Redesigning a nanobody against an IrrE N-terminal-like protein

The target is an IrrE N-terminal-like domain-containing protein from Gammaproteobacteria: MIYIEGGTKTQRALSKELYYFCSQELAIKKQIDIDLKIQDIENAQAWTDHEGEGKFYIDIEKDLSSDQFITAFCHEMIHVIQHLRDKPISEKEAYQMESGLSEQFKLLNKN

The starting nanobody, numbered sequentially along its chain, is: QVQLVESGGGLVQAGGSLRLSCAASGFTSSSARMAWYRQAPGKEREWVAAIQLSNGDTRYADSVKGRFTISRDNAKNTVYLQMNSLKPEDTAVYYCNVRIPEGGRTYYDYWGQGTQVTVSA

Co-folded model of the target and the binder:
């Protein structure tokens, strides 16, 4: 389940759509809870933290274009799956995977 | 190099309070984020609270919200965790963390050695 605080109506709608899309594409089968805050974050576009037991906290920079927002959200969801699979956090893996995920989302939602 | 030294842990009765300190050195960025994590025996390390150093914005895990307060002394490069209404479930090693952005969505975490907090019934 995703709880969203802050952001524009468009950003909140994108977040819900992206949550379901990424959950399907990353094959997230467990019940997870995401507490998303869309807010000003200096010198960063997004963060992910894990409280444990499938509870995640994500922050995303409010002042992003829709393309940047989609990409940042996908990047953080890759960190979610890294945690769920007990893998070390890898920024290299997240950057390698984010563009494929974000481009597929944009294609499916344009057509 | 980045160094983080935690202190202030100890044994306390349920309902009691402790204040943890994290002395930080080896970085100069106001863009850094400092945080507390904890790890109980047999459990994974869990995020507890964070503070953005540039603007003082804070965020808390649901399990500690309303009981714990993270703060920073800007003059001393030190971060604190005030822990009130402690419960046996708060028993863990508490780690200080600094997260330094390197551009875009890339960041690096640095860790202290931890300080033990034990809450007895």
């Amino acid at each position: 389940m995703i709880y969203i605080e802050g952001g524009t109506k468009t950003q909140r709608a994108l977040s819900k759509e992206l949550y379901y899309f990424c959950s399907q594409e990353l094959a997230i089968k467990k019940q997870i809870d995401i507490d998303l805050k869309i807010q000003d974050i200096e010198n960063a576009q997004a963060w992910t933290d894990h409280e444990g037991e499938g509870k995640f906290y994500i922050d995303i920079e409010k002042d992003l274009s829709s393309d940047q927002f989609i990409t940042a959200f996908c990047h953080e969801m890759i960190h979610v799956i890294q945690h769920l699979r007990d893998k070390p956090i890898s920024e290299k893996e997240a950057y390698q995977m984010e563009s494929g995920l974000s481009e597929q989302f944009k294609l499916l939602n344009k057509n | 190099q980045v160094q983080l030294v935690e202190s202030g842990g100890g044994l306390v009765q349920a309902g009691g309070s402790l204040r943890l300190s994290c002395a930080a050195s080896g970085f100069t960025s106001s863009s850094a984020r400092m945080a507390w994590y904890r790890q109980a025996p047999g459990k994974e390390r869990e995020w507890v609270a964070a503070i953005q150093l540039s603007n003082g914005d804070t965020r808390y895990a649901d399990s500690v919200k309303g009981r714990f307060t993270i703060s920073r002394d800007n003059a001393k490069n030190t971060v604190y965790l005030q822990m009130n209404s402690l419960k046996p479930e708060d028993t863990a090693v508490y780690y200080c963390n600094v997260r330094i952005p390197e551009g875009g969505r890339t960041y690096y975490d640095y860790w202290g050695q931890g300080t033990q907090v034990t809450v007895s019934a």

All structures and outcomes here come from computer predictions, not measurements.

Do arginine in place of Gly104 and methionine in place of Asp109, both in the nanobody's CDR3 loop, undermine its predicted binding? No, they build on it, and this candidate becomes the working design. The backbone hydrogen bond at 104 moves from the target's Gln45 to its Tyr95, while position 109 makes no lasting contact before or after. Other contacts come and go, so the source of the gain is unclear.

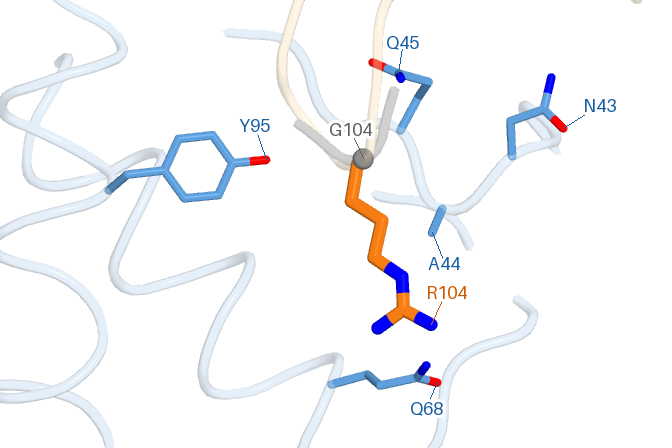
Arginine replacing Gly104 near the target's Gln45 and Tyr95, with the old side chain gray, the new one orange and target residues blue. Dashes in these pictures mark polar contacts in a single prediction; the text goes by what most predictions agree on, which may be fewer bonds.

Do methionine in place of Arg33 (CDR1), threonine in place of Arg99 and methionine in place of Tyr107 (both CDR3) improve or worsen predicted binding? They worsen it greatly, leaving no reliable model of the complex. All three original residues lay against the target's Trp47, and both arginines formed salt bridges with its Asp49, which neutral replacements cannot do.

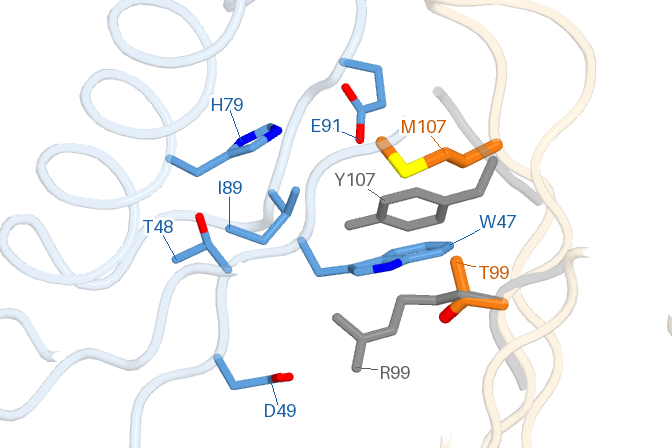
Methionine at 107 and threonine at 99, overlaid on the earlier pose near the target's Trp47, Asp49 and Glu91.

What would you anticipate from glycine in place of Ser31 in CDR1 and aspartate in place of Arg105 in CDR3? A steep predicted decline, with no dependable pose. Ser31 hydrogen-bonded to the target's Asn43, and Arg105 touched its Ala46, Ala72 and His75 while pairing with Glu98. A short, negative side chain may be a poor fit for that partly nonpolar, partly acidic site.

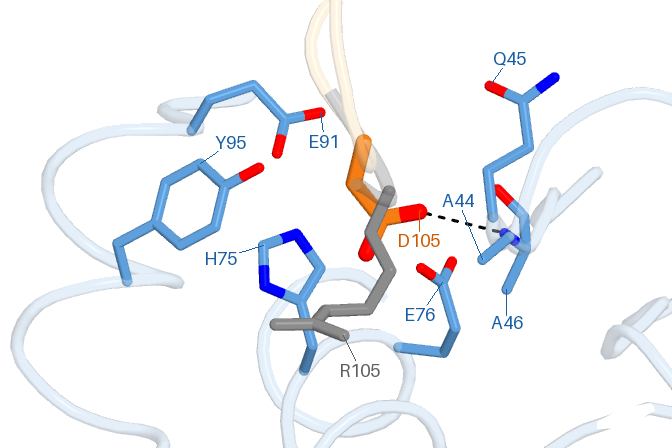
Aspartate replacing Arg105 near the target's Ala46, His75 and Glu76.

Do lysine in place of Arg104, phenylalanine in place of Arg105, glycine in place of Thr106 and lysine in place of Tyr107 leave predicted binding better or worse? Better, and all four carry forward. Phe105 gives up the salt bridge but nestles against the target's Ala44, Gln45, Thr71, Ala72 and His75. Lys107 keeps tyrosine's contact with the target's Trp47 and forms salt bridges with Glu76 and Glu91, a plausible reason for the gain. Gly106 bonds to the target's Tyr95 through its backbone, while Lys104 only grazes the surface.

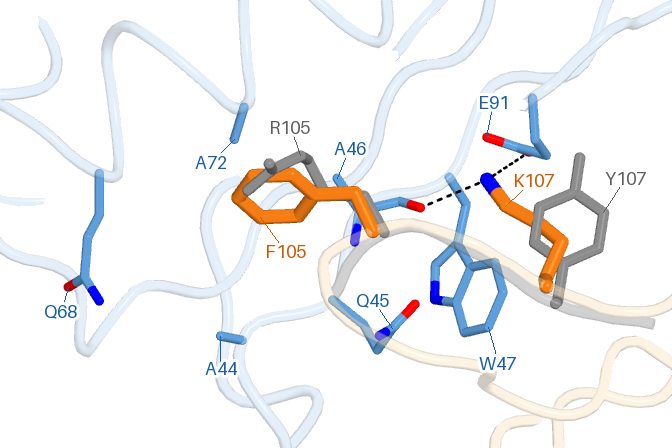
Phenylalanine at 105 and lysine at 107 near the target's Ala44, Trp47, Ala72 and Glu91.

Is predicted binding preserved, improved or reduced with glutamate in place of Arg99 and lysine in place of Gly103 in CDR3? Sharply reduced. Glu99 still touches the target's Trp47, but puts a negative charge beside Asp49, probably turning attraction into repulsion. Lys103 also loses glycine's backbone hydrogen bond to the target's Gln45.

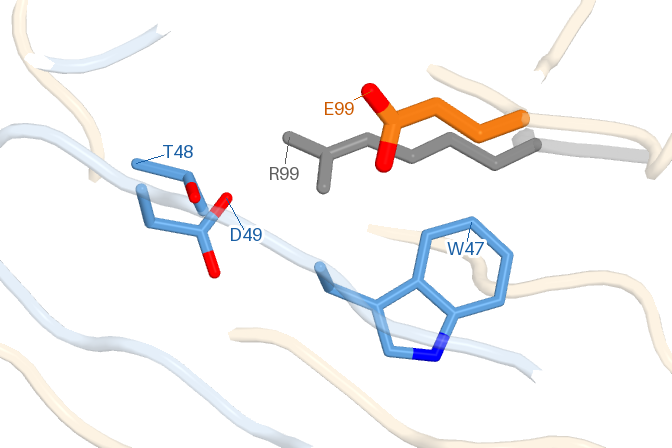
Glutamate replacing Arg99 beside the target's Trp47, Thr48 and Asp49.

With asparagine in place of Arg59 in CDR2 and proline in place of Arg99, is the nanobody expected to attach better? No, far less well, and no convincing pose emerges. Arg59 bridged the target's Asp35 and Asp59 and rested against its Lys37 and Tyr57. Asparagine lacks that reach and charge, and proline cannot replace Arg99's salt bridge to the target's Asp49.

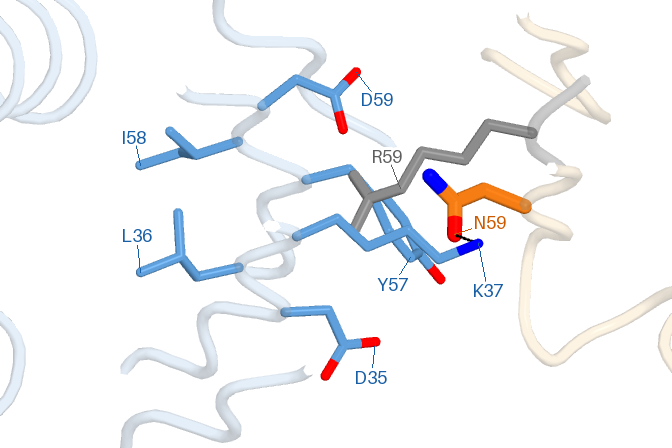
Asparagine replacing Arg59 near the target's Asp35, Lys37, Tyr57 and Asp59.

Does glutamine in place of Phe105 undermine the working design? No, it is predicted to build on it, and the mutation stays. Gln105 trades phenylalanine's broad packing for contact with the target's Tyr95, and Lys107 loses its bridge to the target's Glu76. The nanobody's Tyr60 gains a backbone hydrogen bond to the target's Tyr57, but the contacts do not readily explain the improvement.

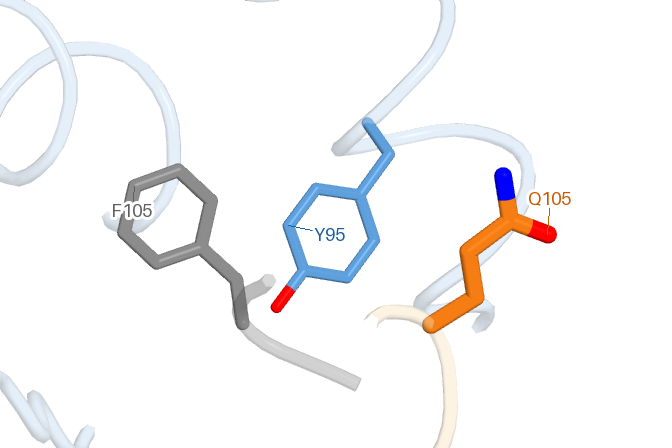
Glutamine replacing Phe105 beside the target's Tyr95, with the old binder overlaid on the new pose.

Do arginine in place of Lys104, tryptophan in place of Gln105 and aspartate in place of Tyr108 help or hurt predicted binding? They help, and join the working design. Trp105 spreads across the target's Ala44, Gln45, Leu64, Ala72 and His75, where its large ring likely buries nonpolar surface. Arg104 keeps the backbone bond to the target's Tyr95, adds one to Gln45 and pairs with Glu98. Neither residue at 108 holds a steady contact.

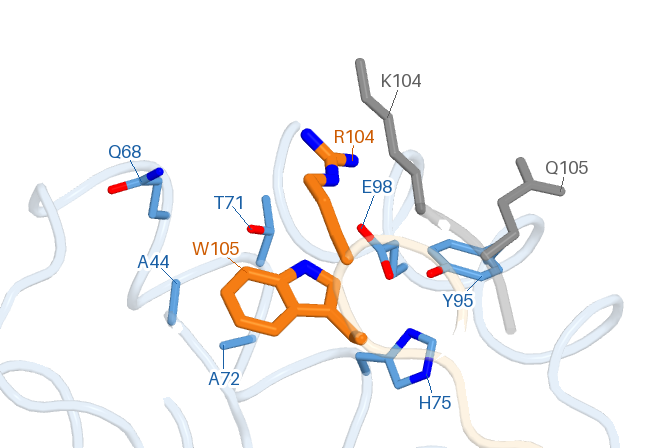
Tryptophan at 105 and arginine at 104 near the target's Ala72, His75, Tyr95 and Glu98, with the old binder overlaid on the new pose.

If you tried tryptophan in place of Asp57 in CDR2 and histidine in place of Gly103, what would you expect? A decline in predicted binding. Trp57 lies against the target's Gln39, Ile41 and Asp59, but gives up a salt bridge with Lys37 and a hydrogen bond with Gln39. Those polar contacts may be worth more than the added packing. Position 103 remains at the fringe of the interface.

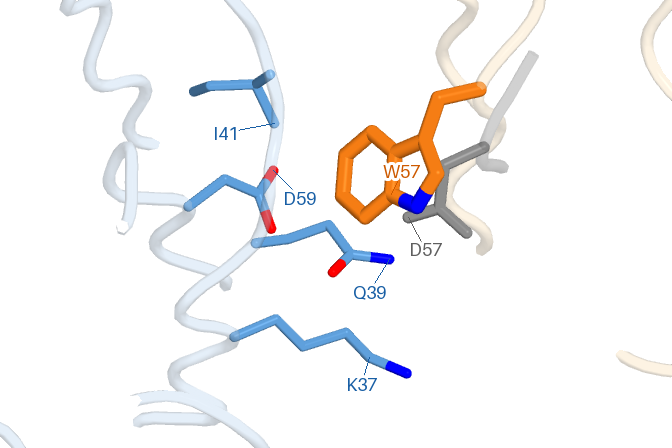
Tryptophan replacing Asp57 near the target's Lys37, Gln39, Ile41 and Asp59.

Do tryptophan in place of Glu102 in CDR3 and glutamate in place of Arg104 leave modelled binding better or worse? Better, so both are kept. Glu102 only brushed the target's Tyr95, whereas Trp102 covers both Tyr95 and Glu91. Glu104 loses the bridge to the target's Glu98, but touches Ala44, hydrogen-bonds to Gln68 and keeps the backbone bond to Tyr95. Lys107 regains the target's Glu76. Positive charge at 104 therefore seems dispensable.

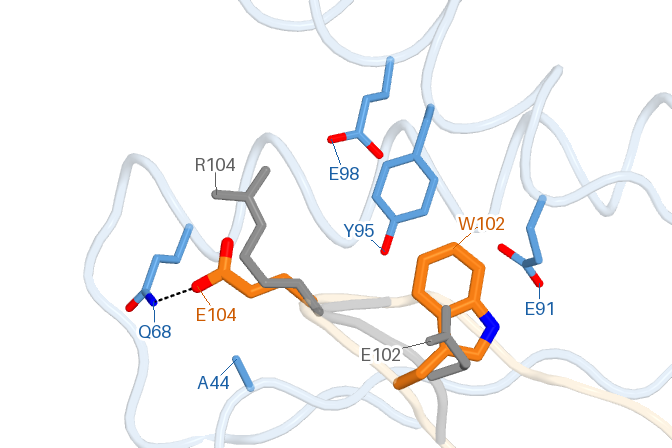
Glutamate at 104 and tryptophan at 102 near the target's Gln68, Glu91, Tyr95 and Glu98.

Is predicted binding preserved, improved or reduced by glutamate in place of Arg33, tyrosine in place of Arg59, histidine in place of Arg99 and isoleucine in place of Pro101? Greatly reduced, with no trustworthy complex. This strips away the three arginines facing the target's Asp35, Asp49 and Asp59 and introduces an acid, likely spoiling the charge match. Pro101 had rested on the target's Gln45 and Trp47.

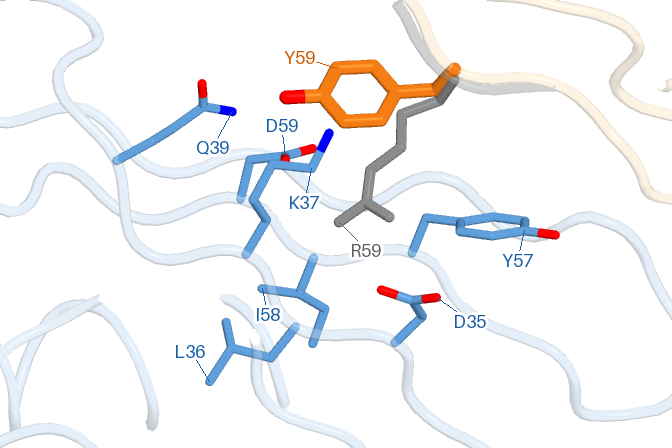
Tyrosine replacing Arg59, overlaid on the earlier pose near the target's Asp35, Tyr57 and Asp59.

Should the nanobody attach better with valine in place of Arg33, asparagine in place of both Gly103 and Gly106, and aspartate in place of Lys107? No, it is predicted to attach much less well, and its position becomes uncertain. Valine cannot pair with the target's Asp49 and Asp59, and aspartate would likely repel Glu76, which lysine attracted. Losing two glycines may also restrict the loop.

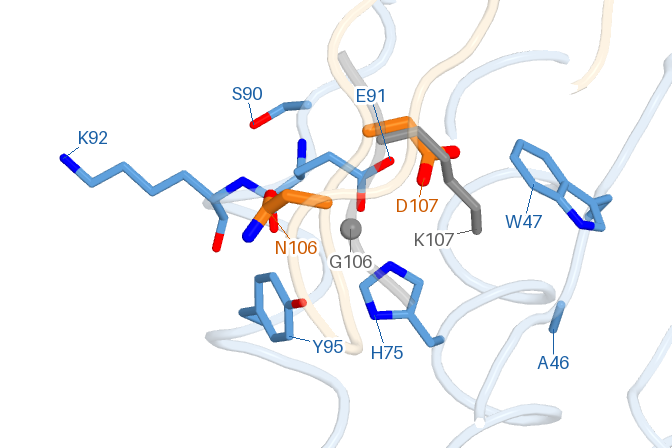
Aspartate at 107 and asparagine at 106, overlaid on the earlier pose near the target's Trp47, Glu91 and Tyr95.

Do arginine in place of Trp105 and tyrosine in place of Lys107 undermine predicted binding? Yes, severely. These are the starting residues, and Arg105 again pairs with the target's Glu98, but tryptophan's contacts with Ala44, Ala46, Leu64 and Gln68 disappear. Tyr107 touches the target's Trp47 and Glu91 without lysine's bonds to Glu76 and the Ala46 backbone. Either loss could matter.

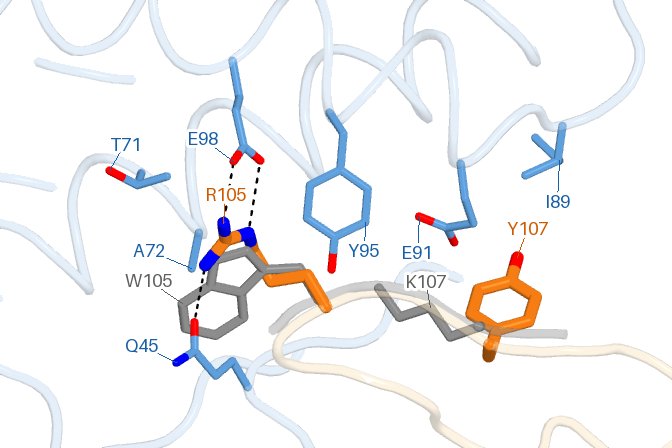
Arginine at 105 and tyrosine at 107 near the target's Ala72, Glu91, Tyr95 and Glu98.

Do asparagine in place of Gln52 and proline in place of Ser54, both in CDR2, plus tryptophan in place of Gly106, improve or worsen predicted binding? They worsen it substantially. Asn52 still makes hydrogen bonds but no longer packs against the target's Ile41 and Trp47, and proline loses serine's bond to the Ile41 backbone. Trp106 reaches the target's Glu91 and Lys92 at the cost of the backbone bond to Tyr95, perhaps because its bulk shifts the loop.

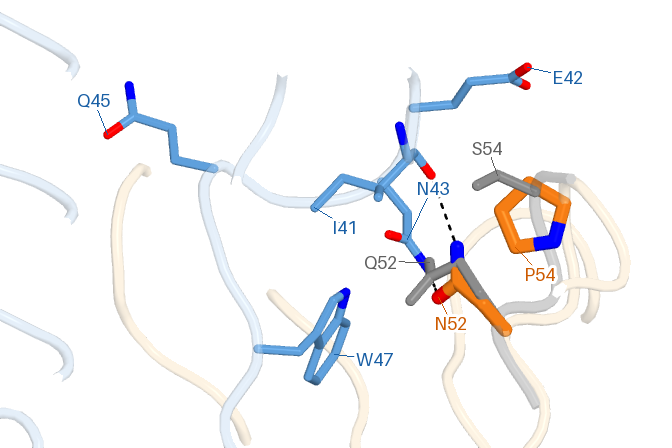
Asparagine at 52 and proline at 54 near the target's Ile41, Asn43 and Trp47.

What would you anticipate from glutamate in place of Asn55, asparagine in place of Asp57, leucine in place of Arg59 and serine in place of Arg99? A large predicted decline, without a credible pose. Asn55 hydrogen-bonded to the target's Gln39 and Asp40. The other three mutations remove the charges that paired with its Lys37, Asp35, Asp59 and Asp49, probably dismantling the salt-bridge network.

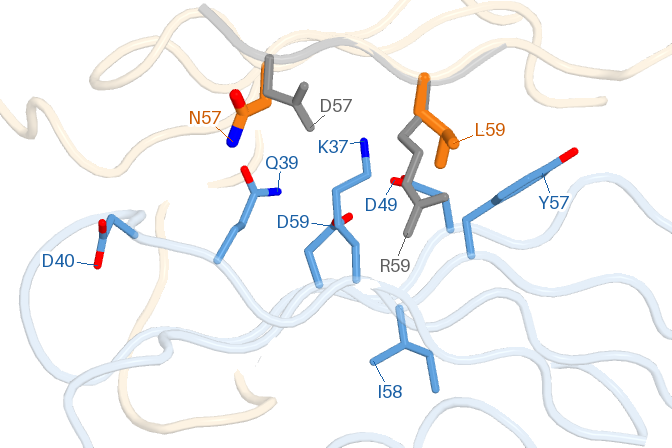
Leucine at 59 and asparagine at 57, overlaid on the earlier pose near the target's Lys37, Gln39 and Asp59.

Do glycine in place of Pro101 and arginine in place of Trp105 leave predicted binding better or worse? Far worse. Proline sat against the target's Gln45 and Trp47, while glycine scarcely reaches Trp47 and may loosen the loop. Arg105 merely skims the target's Tyr95, abandoning the broad patch that tryptophan covered.

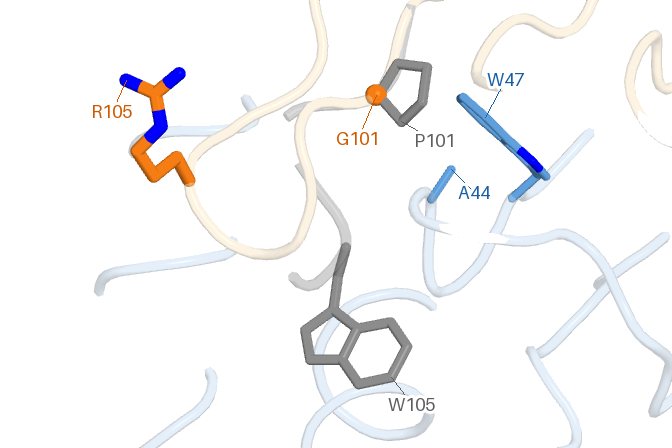
Arginine at 105 and glycine at 101 near the target's Ala44 and Trp47, with the old binder overlaid on the new pose.

Is predicted binding preserved, improved or reduced with histidine in place of Ser30, asparagine in place of Arg33, glutamate in place of Asn55 and glycine in place of Glu104? Heavily reduced, with no reliable placement. Ser30 had little contact to lose, but asparagine cannot make Arg33's salt bridges. Glu55 would add an acid near the target's Asp40, and glycine lacks a side chain to reach its Gln68.

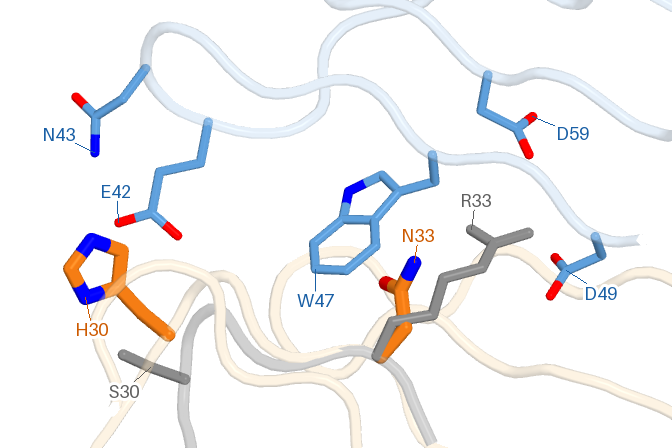
Asparagine at 33 and histidine at 30, overlaid on the earlier pose near the target's Glu42, Trp47, Asp49 and Asp59.

The best design is the candidate that introduced Trp102 and Glu104. It has a confidently modelled interface and is predicted to bind far better than the start, with every difference lying in CDR3: QVQLVESGGGLVQAGGSLRLSCAASGFTSSSARMAWYRQAPGKEREWVAAIQLSNGDTRYADSVKGRFTISRDNAKNTVYLQMNSLKPEDTAVYYCNVRIPWGEWGKDMYWGQGTQVTVSA

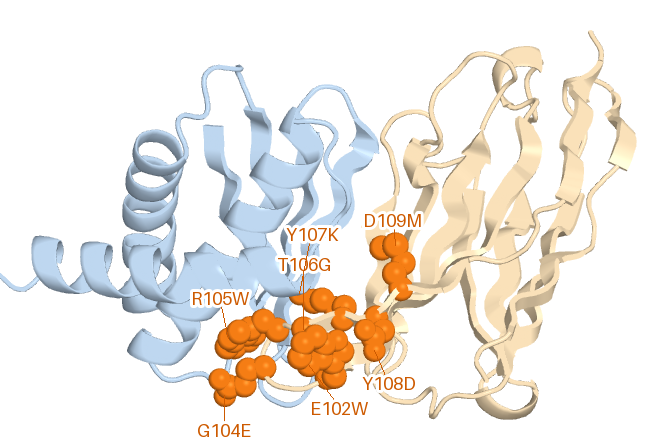
The final complex, with the target pale blue, the binder pale orange and side chains that differ from the start as orange spheres.

The predictions favor positive charges facing this target's acidic residues. The nanobody's Arg33 and Arg99 meet the target's Asp49 and Trp47, Arg59 bridges Asp35 and Asp59, and Lys107 reaches Glu76. Every candidate that replaced Arg33, Arg59, Arg99 or Lys107 fared far worse, although none was changed alone. In CDR2, the models favor keeping polar Gln52, Ser54, Asn55 and Asp57 along the target's stretch from Lys37 to Trp47.

In CDR3, they favor tryptophan at 105 over the target's patch around Ala44, Leu64, Ala72 and His75, though glutamine's win over phenylalanine shows that packing is not everything. They also favor tryptophan at 102 against the target's Tyr95, proline at 101 and glycine at 103 and 106, while 104 accepts either charge. The things to avoid appear to be acids facing the target's acids, a charged residue at 105, and extra bulk that costs existing polar contacts.